# Antibody Fv variants against a cytoplasmic protein

Target, a cytoplasmic protein: MFDAKIIKEAVNQTMPFGKYAGRKLLHLPEPYLVWFHQKGFPSGKLGEQLALMYEVKLNGLESMLAPLLDDQEKLINQYEK

Starting Fv, numbered sequentially along each chain: VH: QVQLQESGPGLVKPSETLSLTCTVSGFSLSFSFLHWVRQAPGKGLEWLGVILPPEITRYNTPFTSRLTISVDTSKNQFSLKLSSVTAADTAVYYCARLHARDGDHWGQGTLVTVSS VL: EIVLTQSPDFQSVTPKEKVTITCRASQSVGKRLHWYQQKPDQSPKLLIKHASILESGIPSRFSGSGSGTDFTLTINSLEAEDAATYYCQQRLGNSHTFGQGTKLEIK

Modelled complex:
């Protein structure tokens, strides 16, 4: 289940800079992600997360990940402690 | 470097379950959208479904009641099960990884014939 | 369901000529349209992703254009090795779909 947690983190990450700073990565516009693909994604964790969101857009599968957004999190704490 | 290869029985009897495995190498399953596509003899391509490991799936509408796609990351494999097959399910079955950065990679395809 | 209709179904072409294949979607798919080449007894091969982005390793004589509902694949200066069936694919909505295919043969 390591991958499921990483995916949930990616969709809930907010963009730390640029035109869409503060927006959840899952909600970044497709043209912006296409631009990153053409320019090159940043190195490190953010770059991997943006690349995943680009893959989501390329495969047209945003809706399969939408349930992982925190605004849909239940009242029950999913993480002990 | 990236390779996908389908395996499984070439002949399946009607009403039984078609079961195929795709063995992969040269990439991590963890961040991959893994697809199954089929092509009936002489016909066009038909998308069956996709999995984002470990278990996030989307199936083409006609197959939602019969199709299961699963992954086994420890074996570098993902699988297709299609229940209650008929002659209409006779096709070449392809597994594929559709990845924008690393490119689109397809298996060689395997023919499955549904016949008594 | 989004239906993709390609034109023509079949075309016999002379080497070095320009070839144009069209794909029309029954509703807008934005730029989420991709082009594949398939030769007999081979798996499909991606040529163009996201309407116009050339896949790595694909010759520059291939190009794609369009958005929304109308898309075009162009092969400038056709080579003999380009004889194949070409499919468009959309990746928007609940089910991905392929066009019916366009078969190119060499005269």
């Amino acid at each position: 289940m390591f991958d499921a947690k990483i995916i949930k983190e990616a969709v809930n990450q907010t963009m730390p800079f640029g035109k869409y700073a503060g927006r959840k990565l899952l909600h970044l516009p497709e043209p912006y992600l296409v631009w990153f693909h053409q320019k090159g994604f940043p190195s490190g964790k953010l770059g991997e997360q943006l690349a995943l969101m680009y893959e989501v857009k390329l495969n047209g599968l945003e809706s399969m990940l939408a349930p992982l957004l925190d605004d849909q999190e239940k009242l029950i704490n999913q993480y002990e402690k | 470097q990236v390779q996908l290869q389908e395996s499984g029985p070439g002949l399946v009897k009607p009403s039984e379950t078609l079961s195929l495995t795709c063995t992969v190498s040269g990439f991590s399953l963890s961040f991959s959208f893994l697809h199954w596509v089929r092509q009936a003899p002489g016909k066009g391509l038909e998308w069956l479904g996709v999995i984002l490991p470990p278990e996030i799936t989307r199936y083409n509408t006609p197959f939602t009641s019969r199709l299961t796609i699963s992954v086994d990351t420890s074996k570098n494999q993902f699988s297709l099960k299609l229940s209650s097959v008929t002659a209409a399910d006779t096709a070449v079955y392809y597994c594929a990884r559709l990845h924008a950065r690393d490119g689109d990679h397809w298996g060689q395809g395997t023919l499955v014939t549904v016949s008594s | 369901e989004i239906v993709l209709t390609q034109s023509p179904d079949f075309q016999s072409v002379t080497p070095k000529e320009k070839v144009t294949i069209t794909c029309r979607a029954s509703q807008s798919v934005g730029k989420r349209l991709h082009w594949y080449q398939q030769k007999p007894d081979q798996s499909p091969k991606l040529l163009i992703k996201h309407a116009s982005i050339l896949e790595s390793g694909i010759p520059s004589r291939f190009s794609g254009s369009g958005s929304g509902t109308d898309f075009t694949l162009t092969i400038n200066s056709l080579e003999a090795e380009d004889a194949a069936t070409y499919y468009c694919q959309q990746r928007l909505g609940n089910s991905h779909t392929f066009g019916q295919g366009t078969k190119l043969e060499i005269k």

All structures and binding outcomes here are predictions, with no measurements behind them.

Variant 1 combined VH p.Leu34Pro, p.Leu98Glu and p.Arg101Leu. Leu34 had no consistent target contact, Leu98 grazed target Glu55 and Asn59, and Arg101 lay against target Phe41 and Ala51, its backbone hydrogen-bonded to Glu55. Affinity was expected to change little, so the starting Fv remained the template. Leu101 kept the packing without the hydrogen bond, Glu98 sat near the like-charged target Glu55, and Pro34 stayed out of contact. The positive charge at VH 101 therefore seemed dispensable.

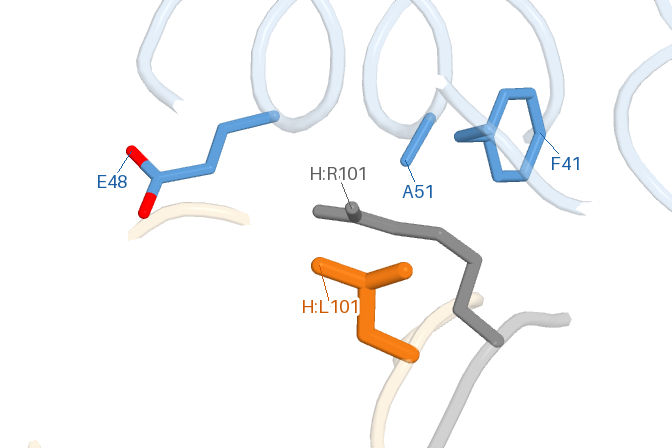
VH p.Arg101Leu near target Phe41 and Ala51, with the old side chain in gray overlaid on the new pose, the new one in orange and target residues in blue. The close-ups each come from a single predicted structure, whose polar contacts are dashed; the text counts only contacts that most of the models share.

Variant 2 carried VH p.Ser30Arg and p.Phe33His with VL p.Arg32Asp. Ser30 had hydrogen-bonded to target Asp3, Phe33 had covered target Glu55, Val56, Asn59 and Leu61, and Arg32 had formed salt bridges with target Glu30 and Glu62. The set was expected to hurt. The pose shifted: Arg30 met target Phe2, His33 retained only Asn59 and Leu61, and Asp32 disengaged. Placing an acid opposite glutamates and shrinking a hydrophobic contact could both have contributed.

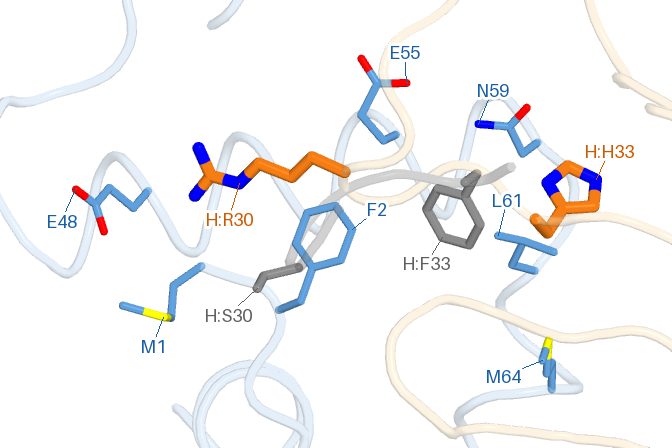
VH p.Phe33His and p.Ser30Arg with target Phe2, Glu55, Asn59 and Leu61.

Variant 3 made one replacement, VL p.Gly93Leu, at a CDR-L3 glycine that just brushed target Gly60. No appreciable effect on affinity was expected. The leucine reached target Tyr79, and neighboring VL Asn94 formed a main-chain hydrogen bond with target Gly60, but these additions apparently counted for little.

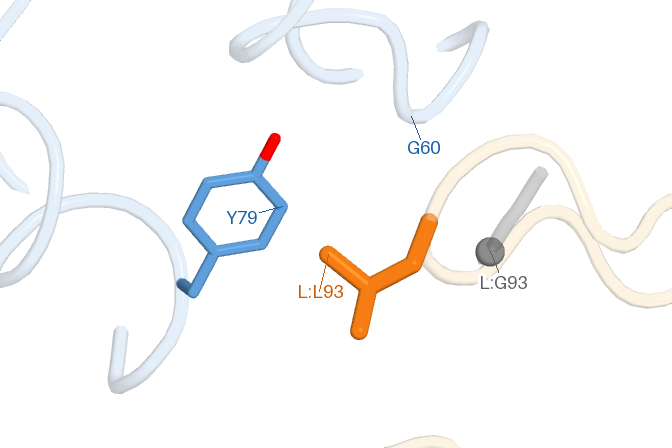
VL p.Gly93Leu with target Gly60 and Tyr79.

Variant 4 introduced VH p.Phe31Met in CDR-H1, where the ring had rested on target Ile6. This was expected neither to help nor to hurt. Methionine kept that contact and added target Leu52, suggesting that a flexible hydrophobic side chain could stand in for the ring.

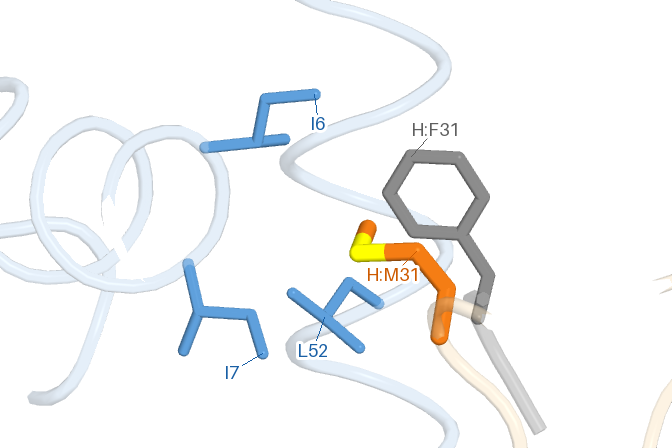
VH p.Phe31Met with target Ile6, Ile7 and Leu52.

Variant 5 tested VH p.Ser30Arg alone, replacing the serine that touched and hydrogen-bonded to target Asp3. It was expected to enhance affinity and became the template. Arg30 only skimmed target Ile6, so its own contacts did not explain the gain. The effect may have been indirect, since VH Phe31 lay against target Ile7 and Leu52 as well as Ile6 in this model.

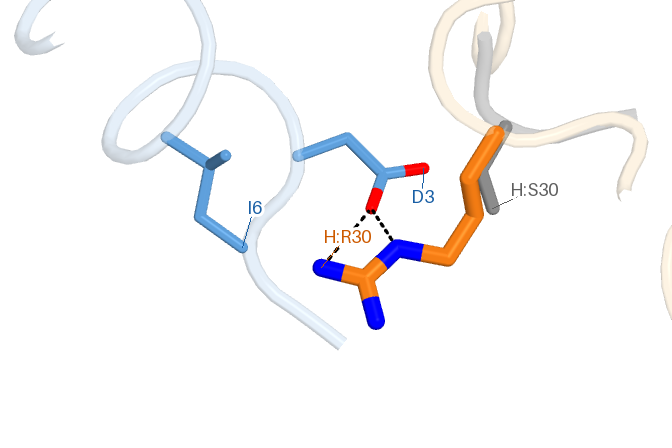
VH p.Ser30Arg with target Asp3 and Ile6.

Variant 6 brought together VH p.Phe31Gly, p.Leu52Phe and p.Leu98Asn. Phe31 had occupied the target's Ile6, Ile7 and Leu52 patch, VH Leu52 had touched target Ile7, and the Leu98 backbone had hydrogen-bonded to target Asn59. Together they were expected to reduce affinity. Gly31 lost contact, although Phe52 reached target Ile7 and Leu52, and Asn98 met target Glu55 and bonded to Asn59. VH Arg101 also left target Phe41 and Ala51. The lost packing probably outweighed the additions.

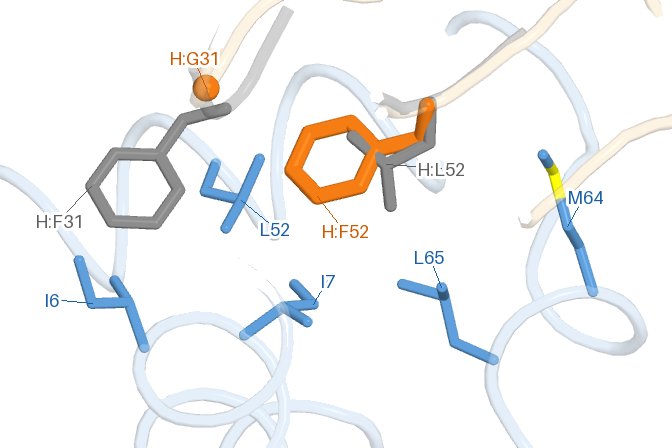
VH p.Leu52Phe and p.Phe31Gly with target Ile6, Ile7 and Leu52.

Variant 7 isolated VH p.Phe31Gly, removing the ring from target Ile6, Ile7 and Leu52. On its own, this replacement was expected to hurt. Glycine made only a glancing contact with target Phe2. Given that methionine had been tolerated, the position appeared to need nonpolar bulk to cover these aliphatic residues.

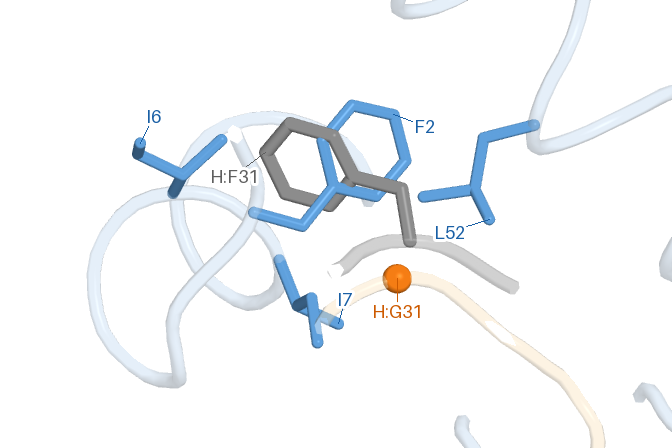
VH p.Phe31Gly with target Phe2, Ile6, Ile7 and Leu52.

Variant 8 comprised VH p.Arg30Gln, p.Phe33Leu and p.Arg101Ala. Arg30 had grazed target Ile6, Phe33 had contacted target Leu52, Glu55, Val56, Leu61 and Met64, and Arg101 had lain on target Phe41 and Ala51. The combination was expected to help, and all three replacements entered the template. Gln30 settled against target Phe2 and Ile6, Leu33 against Glu55, Val56, Asn59 and Leu61, and Ala101 against Phe41. Backbone hydrogen bonds from VH 33 to target Glu55 and from VH 101 to target His37 persisted. Smaller side chains may have seated the loops more comfortably, though no single replacement could be credited.

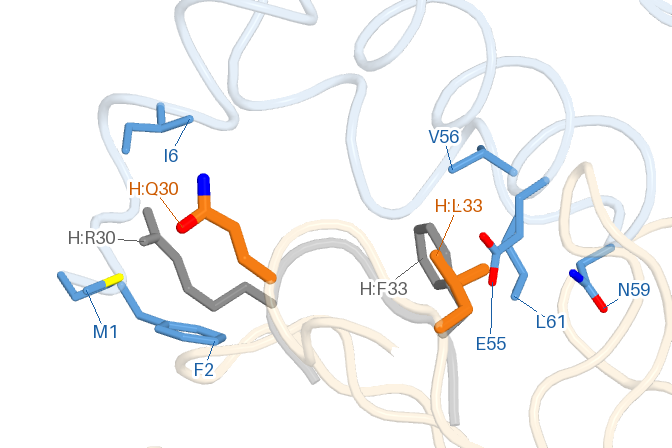
VH p.Phe33Leu and p.Arg30Gln with target Phe2, Ile6, Glu55 and Leu61.

Variant 9 contained VH p.Ser28Glu, p.Leu33Gly and p.Leu52Phe. Ser28 had scarcely reached target Phe2, Leu33 had sat against target Glu55, Val56, Asn59 and Leu61, and VH Leu52 against target Ile7. Reduced affinity was expected. Glu28 found no stable partner, and Gly33 kept only its backbone bond to target Glu55. Phe52 spread over much of the vacated surface, while VH Arg97 lost its salt bridge to target Glu55. The ring apparently could not make up for these losses.

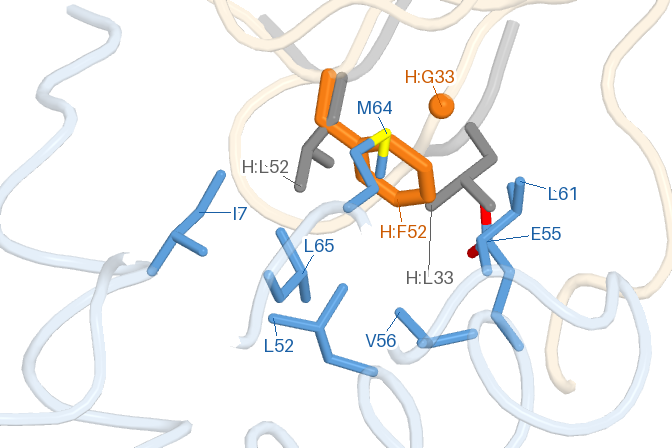
VH p.Leu52Phe and p.Leu33Gly with target Glu55, Val56, Leu61 and Met64.

Variant 10 joined VH p.Phe31Gly, p.Leu33Phe and p.Leu98Phe. Phe31 had by now spanned target Ile6, Ile7, Glu48, Gln49 and Leu52, Leu33 had held the contacts just described, and the Leu98 backbone had bonded to target Asn59. These changes were expected to reduce affinity sharply. Gly31 merely brushed target Phe2, Phe33 preserved the packing but lost the backbone bond to target Glu55, and Phe98 kept its own bond. Emptying position 31 was a likely cause, perhaps compounded by the added rings.

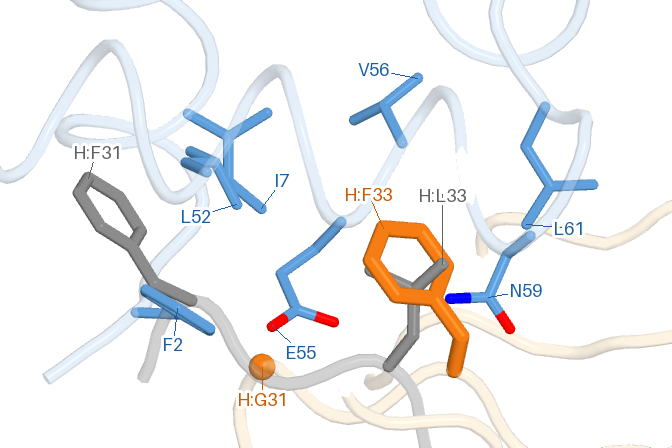
VH p.Leu33Phe and p.Phe31Gly with target Phe2, Glu55, Val56 and Leu61.

Variant 11 paired VH p.Gln30Ser and p.Phe31Tyr with VL p.Arg32Lys. Gln30 had touched target Phe2 and Ile6, Phe31 had covered the same broad patch, and Arg32 had bridged to target Glu30 and Glu62. The expected affinity was about the same, and the template stood. Ser30 retained target Phe2, Tyr31 kept most of the ring contacts, and Lys32 paired with target Glu30 while bonding to the Lys57 backbone. Conserving the ring and the positive charge plausibly explained the tolerance.

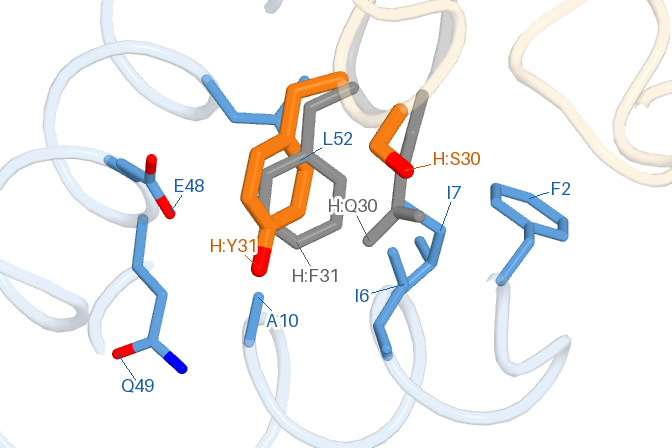
VH p.Phe31Tyr and p.Gln30Ser with target Phe2, Ile6, Ile7 and Leu52.

Variant 12 changed only the CDR-H2 leucine that rested on target Ile7, through VH p.Leu52Val. The replacement was expected to hurt. Valine still met target Ile7 and added Met64, so its own contacts offered no explanation. The shorter, beta-branched side chain may have altered how neighboring loops sat, as VH Leu33 lost its backbone bond to target Glu55 and VH Phe31 left target Gln49.

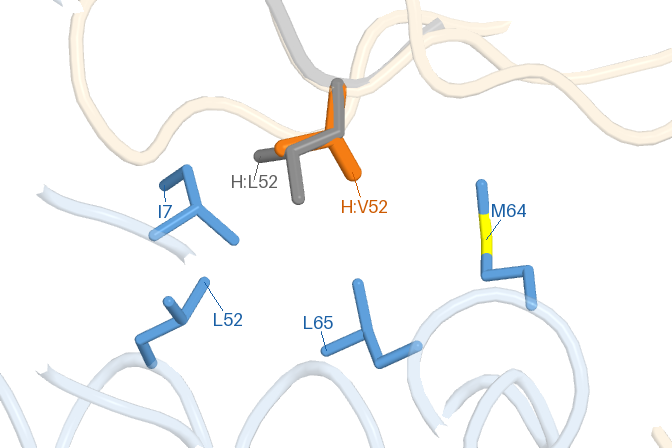
VH p.Leu52Val with target Ile7, Leu52, Met64 and Leu65.

Variant 13 combined VL p.Arg32Lys, p.His50Tyr and p.His96Trp. Arg32 had paired with target Glu30 and Glu62, His50 had bonded to target Glu30 and touched Val34, and His96 had bonded to the target Asn59 backbone and touched Leu61. Enhanced affinity was expected, making this the template. Lys32 kept the Glu30 salt bridge, bonded to the target Lys57 backbone and touched Leu58. Tyr50 lay against target Leu58 and bonded to its backbone, while Trp96 retained the histidine's interactions and added packing against Asn59. Larger rings probably buried this stretch better while still donating hydrogen bonds, but their contributions were not separated.

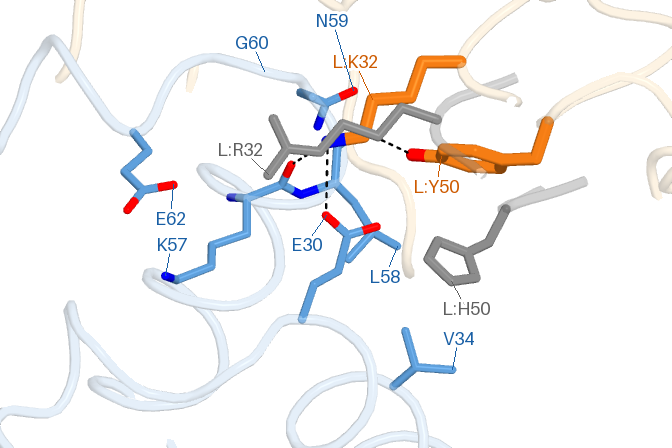
VL p.Arg32Lys and p.His50Tyr with target Glu30, Lys57, Leu58 and Glu62.

Variant 14 carried VH p.Phe31Gly and p.Leu52Phe with VL p.Trp96Phe. Phe31 had covered target Ile6, Ile7, Glu48 and Leu52, VH Leu52 had shared target Ile7 and Leu52, and Trp96 had engaged target Asn59 and Leu61. The trio was expected to hurt. Phe52 added target Leu65, but Gly31 and Phe96 were left with marginal contacts. Phenylalanine lacks the indole NH, so the lost hydrogen bond to target Asn59 may have added to the cost of glycine.

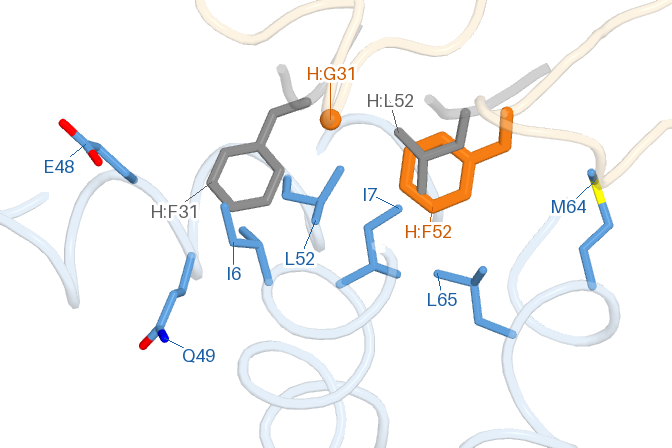
VH p.Leu52Phe and p.Phe31Gly with target Ile6, Ile7, Leu52 and Leu65.

Variant 15 introduced VH p.Gln30Lys and p.Leu52His with VL p.Lys32Gln. Gln30 had touched target Ile6, VH Leu52 had met target Ile7 and Leu52, and Lys32 had engaged target Glu30, Lys57 and Leu58. A large reduction in affinity was expected. The Fv could not be placed reliably, so no new contacts could be read. Putting a polar ring on a hydrophobic patch and removing a salt bridge were plausible causes.

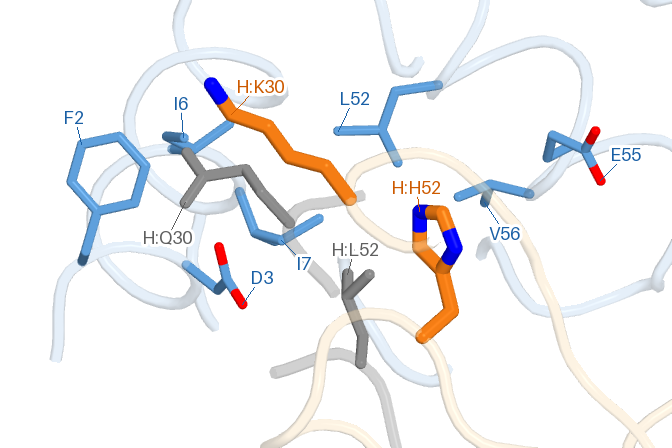
VH p.Leu52His and p.Gln30Lys with target Ile6, Ile7 and Leu52.

The best design was variant 13, which was predicted to bind far better than the starting Fv. It carried VH p.Ser30Gln, p.Phe33Leu and p.Arg101Ala, together with VL p.Arg32Lys, p.His50Tyr and p.His96Trp, and its interface was modelled with confidence.

Final Fv: VH: QVQLQESGPGLVKPSETLSLTCTVSGFSLQFSLLHWVRQAPGKGLEWLGVILPPEITRYNTPFTSRLTISVDTSKNQFSLKLSSVTAADTAVYYCARLHAADGDHWGQGTLVTVSS VL: EIVLTQSPDFQSVTPKEKVTITCRASQSVGKKLHWYQQKPDQSPKLLIKYASILESGIPSRFSGSGSGTDFTLTINSLEAEDAATYYCQQRLGNSWTFGQGTKLEIK

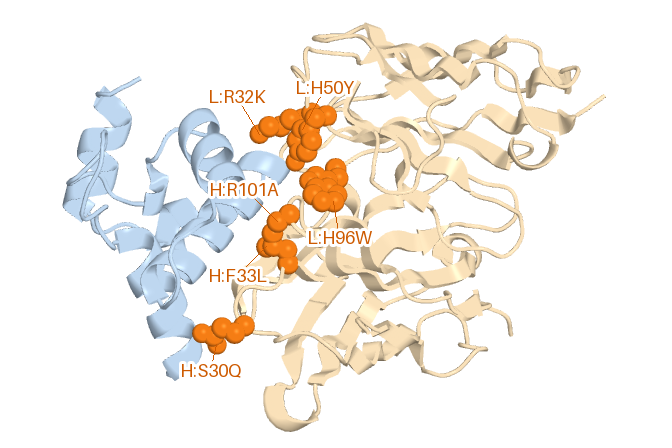
The final complex, with the target in pale blue, the Fv in pale orange and side chains that differ from the start as orange spheres.

Overall, the predictions favored hydrophobic coverage of the target's helices. VH 31 called for a large side chain over target Ile6, Ile7 and Leu52: phenylalanine, with methionine or tyrosine tolerated. Leucine suited VH 52 beside it, while VH Val50 and Ile56 covered the surface around target Met64. Gln30, Leu33 and Ala101 were favored as a group in VH, where the CDR-H3 backbone bonded to target Glu55. In VL, the favored set placed a positive charge at 32 opposite target Glu30, and hydrogen-bonding aromatics at 50 and 96 against target Leu58 and Asn59.

The clearest things to avoid were glycine at VH 31 and valine at VH 52, each predicted to hurt alone. Glycine or histidine at VH 33, phenylalanine or histidine at VH 52, loss of the positive charge at VL 32 and phenylalanine at VL 96 appeared only in unfavorable combinations, so the case against each was less certain.